Side-chain replacements in a minibinder against a Bacillales oxidoreductase

The target is an NAD(P)-dependent oxidoreductase from Bacillales, or possibly one domain of it. Its site consists mostly of loops, which present both hydrophobic and charged side chains.

Target sequence: MSLKGLSVSGRVRSDGIDYYATPNWATEELIKREKFEGLILEPCSGAGAISKVLEENGLDVISSDIRIDEHIYGEKGIDLLSIEETQAKNIITNPPFFMATESVEKSLDLIPDGGKVAMILKIQFLEGQKRYNFFQSTPLRRVYVFCKRVVFWNELLQVDDGNRSKHGGTICFAWYVWEKGYKGKPEIEWIL

Starting design, a 64-residue minibinder: DPELDALVERVLARFRASGGRLSPDATLDNVLEDPLFADAPPSPSLVWRVYAAVAERLLREARQ

Initially, binder P24, L28, P44, V47 and W48 gather around target F98, while binder helix 3 continues past target I66 to H71. Binder loop residues R21 and L22 meet target G16 to D18.

All structures here are predicted, and the binding outcomes are computed from their interfaces rather than measured. Each trial makes replacements in the template, the best binder design so far.

1. The replacements are F to Y at position 15 and E to A at position 33, in helices 1 and 2. Neither original residue steadily touches the target. By the model, the variant is less likely to bind. It has no reliable pose, and the contacts do not explain the decline.

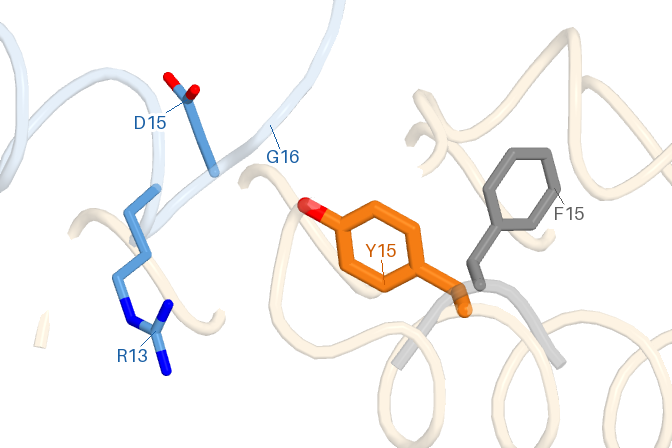
F to Y at position 15 is overlaid on the template pose, with the old side chain gray, the new one orange and target R13, D15 and G16 blue. Throughout, dashed lines are the polar contacts of just the one model drawn; the description keeps to bonds found in a majority of the models.

2. A to D at position 55 alters a helix 3 residue that grazes target I17 and Y19. Predicted binding becomes far less likely. No dependable pose emerges, and a carboxylate may be hard to accommodate as this template sits.

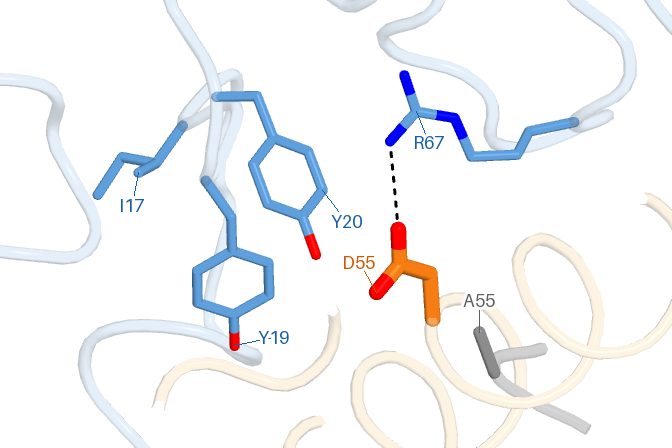
A to D at position 55 is shown with target I17, Y19, Y20 and R67.

3. L to M at position 22 changes a loop residue that rests on target I17 and forms backbone hydrogen bonds with G16 and D18. The model finds this design far less likely to bind. Its placement is uncertain; flexible methionine may support the loop less well than branched leucine.

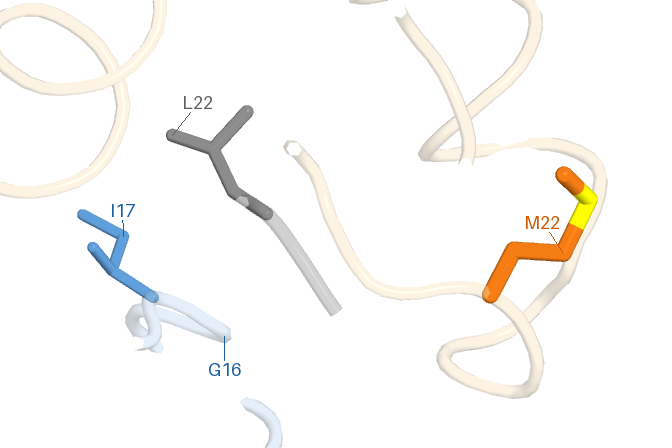
L to M at position 22 is overlaid on the template pose beside target G16 and I17.

4. This trial combines R to Y at position 21, which forms a salt bridge with target D18, and A to Y at position 52, which lies against target I66 and R67. Binding is far less likely, by the model. With no trustworthy pose, either the lost charge pair or crowding at position 52 could be responsible.

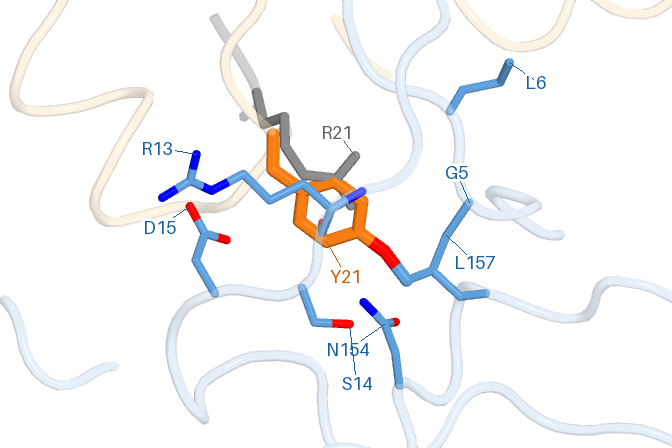
R to Y at position 21 appears with target residues including R13, S14, D15 and N154.

5. L to H at position 28 changes a helix 2 contact with target F98. The variant is more likely to bind, by the model, and becomes the template. Histidine still meets F98, but the pose shifts: binder D25 gains a hydrogen bond to the F98 backbone, and binder P44 leaves target M99. The more polar ring may favor an arrangement that lets D25 reach the main chain.

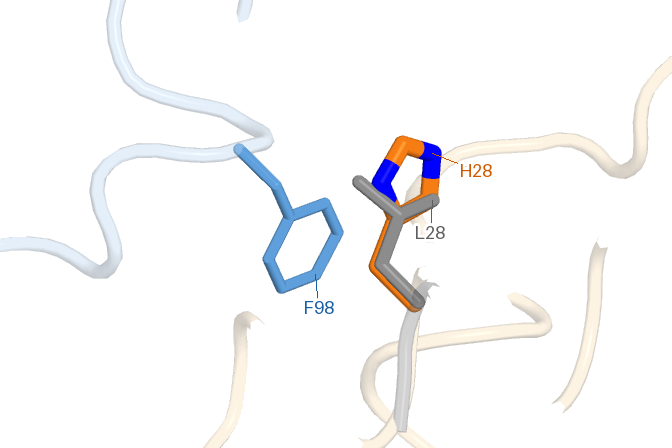
L to H at position 28 is shown with target F98.

6. D to I at position 25 accompanies L to I at position 58. The aspartate hydrogen-bonds to the target F98 backbone, and the leucine touches target V12 and I17. The pair makes modelled binding far less likely and leaves the pose unresolved. An isoleucine side chain cannot form that hydrogen bond, although altered branching in helix 3 may also contribute.

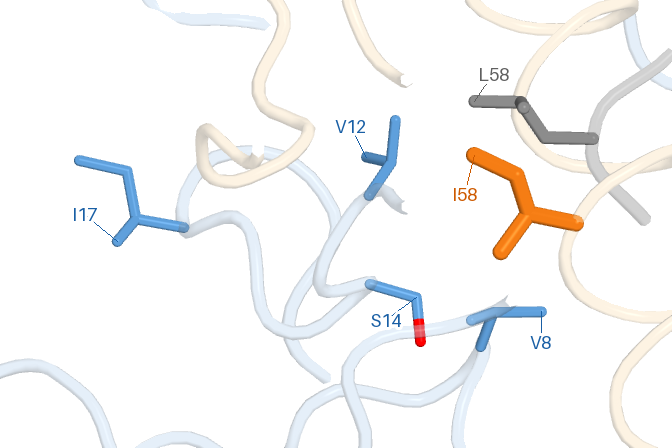
L to I at position 58 appears with target V8, V12, S14 and I17.

7. A to D at position 55 is tried on the H28 template, where alanine only brushes target I17. The model rates it about as likely to bind, and the template stays. In a shifted pose, D55 forms a salt bridge with target R13 and lies against R67, but approaches negatively charged D69. Binder L22 loses target G16 and I17, and binder Y51 loses its hydrogen bond to the target D18 backbone. Gains and losses plausibly cancel, and the contrast with trial 2 suggests that context matters.

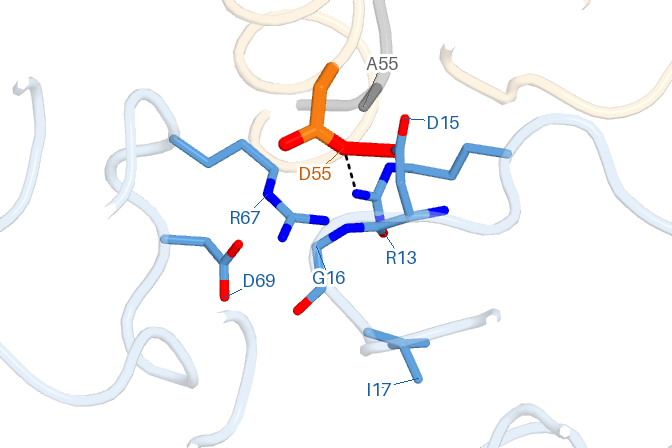
A to D at position 55 appears with target residues including R13, I17, R67 and D69.

8. W to M at position 48 is combined with A to D at position 55. The tryptophan, in helix 3, covers target I66, P96 and M99, while the alanine skims target I17. This design is more likely to bind, by the model, and both replacements are carried forward. M48 keeps the tryptophan's partners and adds target F98; D55 makes the same contacts as in trial 7. As the pose moves, binder D25 settles against target F97 and F98 and hydrogen-bonds to the F97 backbone. Binder L22 loses target G16 and I17, and binder P24 loses F98. Comparison with trial 7 credits methionine, at least alongside D55, perhaps because its slimmer chain fits the hydrophobic patch better.

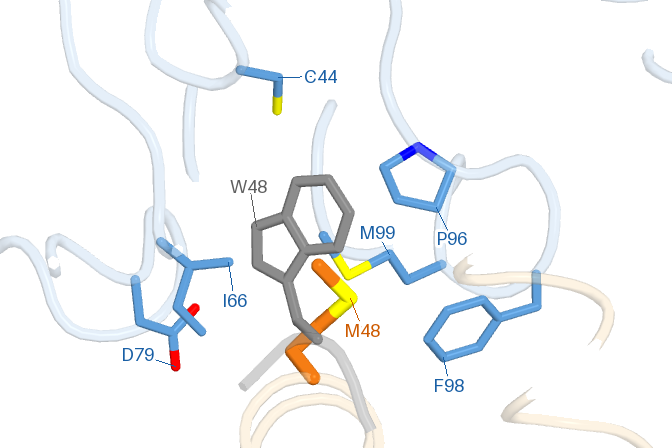
W to M at position 48 is shown with target residues including I66, P96, F98 and M99.

9. S to Q at position 23 lengthens a loop residue that rests against target Y20. The prediction is a design far less likely to bind. It cannot be placed reliably, possibly because glutamine needs more room than serine.

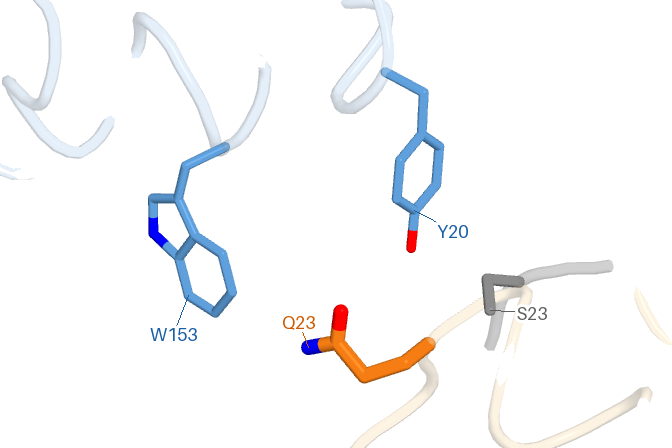
S to Q at position 23 is overlaid on the template pose near target Y20 and W153.

10. Helix 3 receives R to K at position 49 and Y to K at position 51. The arginine grazes target I66, whereas the tyrosine lies against target R67 and hydrogen-bonds to it. By the model, binding becomes far less likely. No clear pose remains. Lysine beside R67 may be repelled, though neither replacement is tested alone.

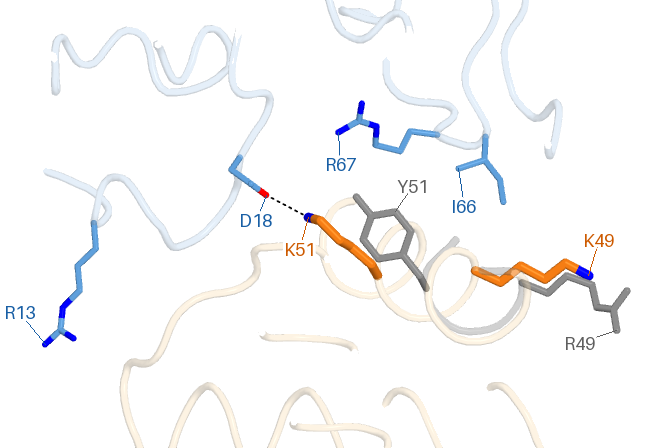
Y to K at position 51 and R to K at position 49 appear with target R13, D18, I66 and R67.

11. E to A at position 3, which has no steady target contact, is paired with S to A at position 23, beside target Y20. The result is far less likely to bind in the model, with an uncertain pose. Bulk cannot explain this, so the serine hydroxyl may help shape the loop, or the change in helix 1 may matter.

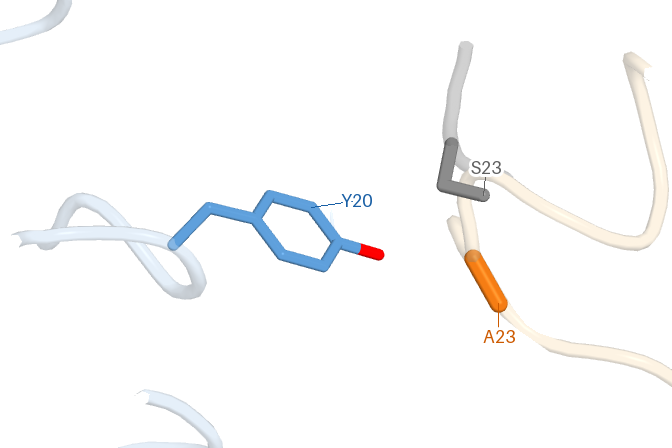
S to A at position 23 is overlaid on the template pose beside target Y20.

12. The replacements are S to N at position 45, which hydrogen-bonds to target D79, and V to F at position 47, which touches target F98. Computed binding is far less likely, and no credible arrangement is found. Both side chains grow, so either could crowd the start of helix 3 against the target.

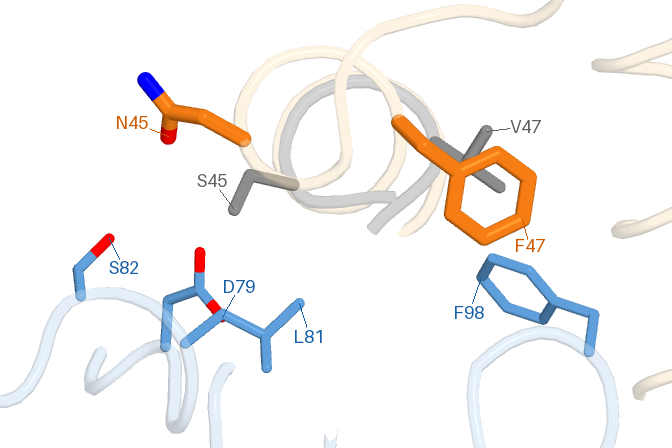
V to F at position 47 and S to N at position 45 are overlaid on the template pose with target D79, L81, S82 and F98.

13. R to P at position 21 comes with N to L at position 30. In this template the arginine touches target W153, while the asparagine, in helix 2, has no steady target partner. The model makes this variant more likely to bind, and it becomes the template. The pose shifts, but neither new residue holds a target contact that explains the gain. Proline may stiffen the loop, or leucine may stabilize the helix.

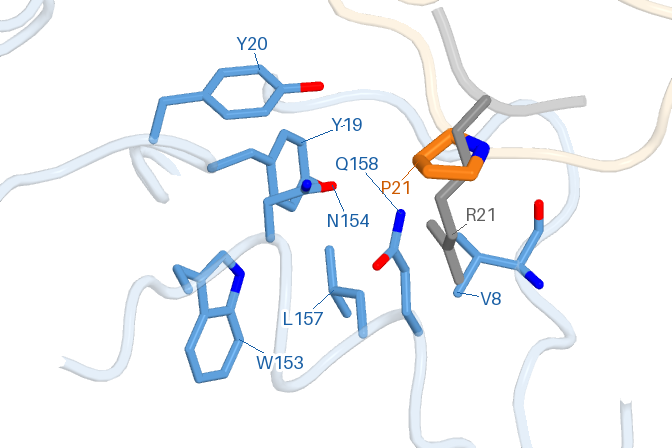
R to P at position 21 appears with target residues including Y19, Y20 and W153.

14. S to F at position 23 is joined by L to E at position 59. The serine meets target Y20, and the leucine, in helix 3, lies against target R13 and D69. Together they leave the design far less likely to bind, by the model, and without a settled pose. Phenylalanine may disturb the loop, or D69 may repel glutamate.

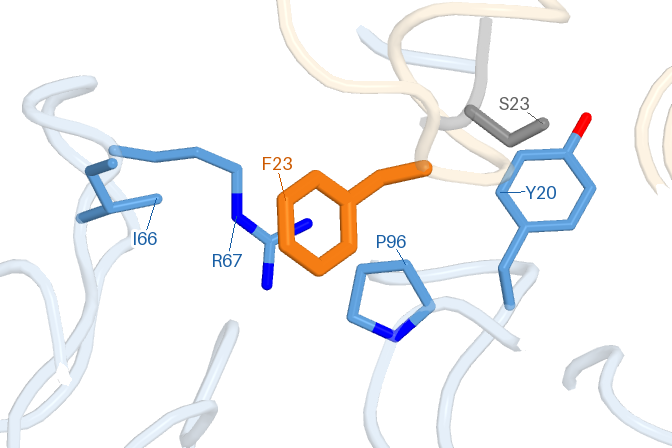
S to F at position 23 is shown with target Y20, I66, R67 and P96.

15. P to W at position 44 is paired with L to E at position 59. The proline contacts target L81, M99 and E102, and the leucine target R13 and D69. Binding is predicted to be far less likely. The pose is undetermined; tryptophan may be too large, and the glutamate shared with trial 14 remains suspect.

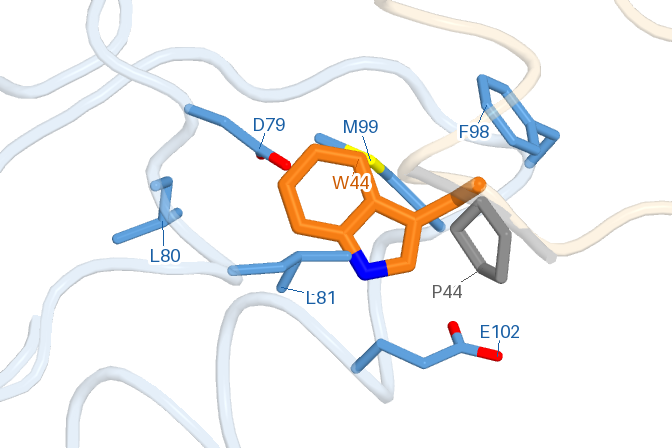
P to W at position 44 is overlaid on the template pose among target residues including L81, M99 and E102.

16. Y to D at position 51 replaces the residue that lies along target R67 and hydrogen-bonds to it. The model judges binding far less likely and offers no reliable pose. Since designs with either charge here fare poorly, the tyrosine's ring and reach probably matter more than charge pairing.

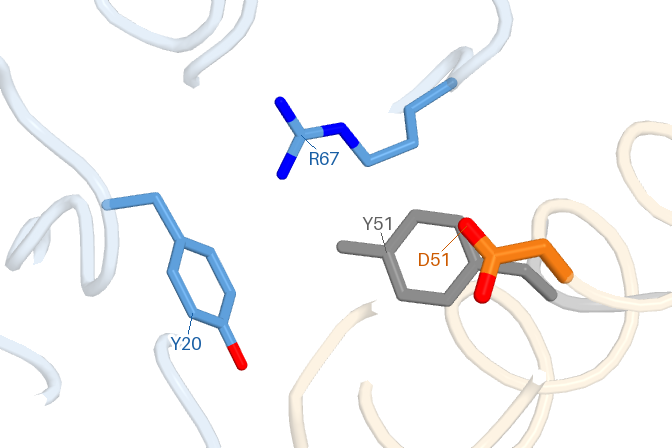
Y to D at position 51 is overlaid on the template pose with target Y20 and R67.

17. L to V at position 22, now without a steady target contact, accompanies P to R at position 24, which rests on target P96. This variant is far less likely to bind, by the model, and its placement is unclear. Arginine may suit the nonpolar contact poorly, or valine may distort the loop.

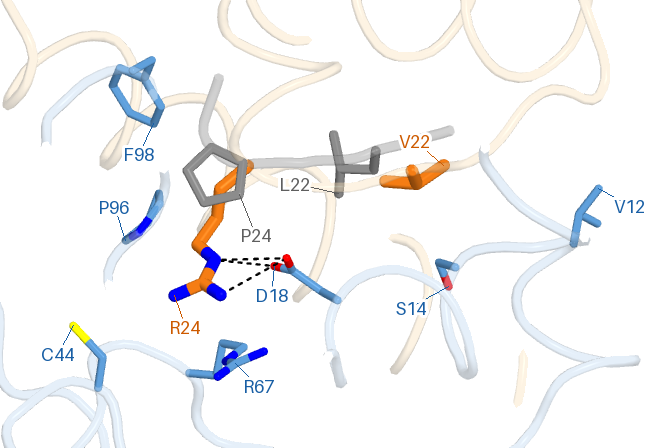
P to R at position 24 and L to V at position 22 appear with target residues including D18, R67, P96 and F98.

18. D to Y at position 25 changes the helix 2 residue that lies against target F97 and F98 and hydrogen-bonds to their backbone. Modelled binding is far less likely, with no dependable pose. In agreement with trial 6, this position seems to need a compact hydrogen-bond acceptor.

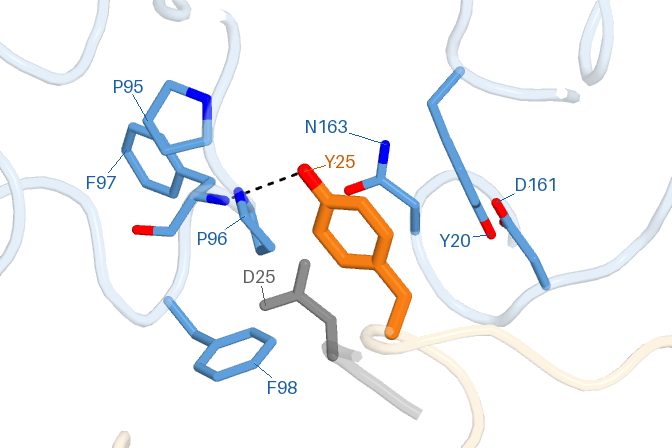
D to Y at position 25 is shown with target residues including P96, F97 and F98.

The best design comes from trial 13 and is far more likely to bind than the start, by the model. It carries P21, H28, L30, M48 and D55.

Final sequence: DPELDALVERVLARFRASGGPLSPDATHDLVLEDPLFADAPPSPSLVMRVYAAVDERLLREARQ

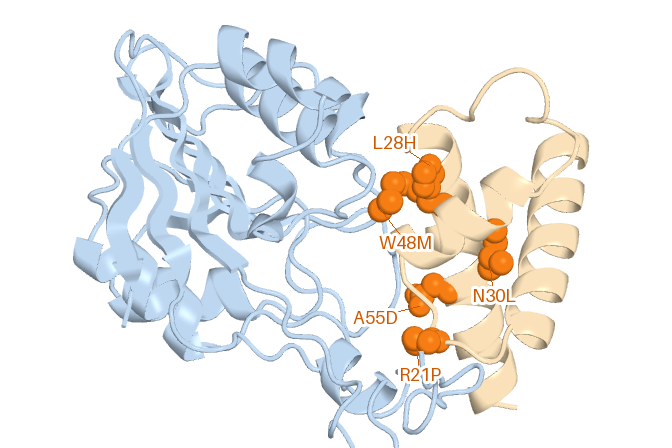
The final complex shows the target in pale blue and the binder in pale orange, with side chains that differ from the start as orange spheres.

The predictions favor a binder that covers target I66, P96, F98 and M99 with moderately sized side chains: binder P24, H28, P44, V47 and M48. Around them, they favor short polar residues, with binder D25 at the backbone of target F97 and F98, binder S45 at target D79 and binder S23 beside target Y20. Along helix 3, the preferred design sets Y51 against target R67 and nonpolar L59 against target R13 and D69, with salt bridges from binder D55 to target R13 and binder R63 to target E70. D55 brings no predicted gain alone, and P21 and L30 are supported only as a pair. The predictions argue most directly against glutamine at binder position 23, tyrosine at 25, aspartate at 51 and, in the starting design, methionine at 22. Bulky rings at 44, 47 or 52 and glutamate at 59 also look unfavorable, although that evidence comes only from combined replacements.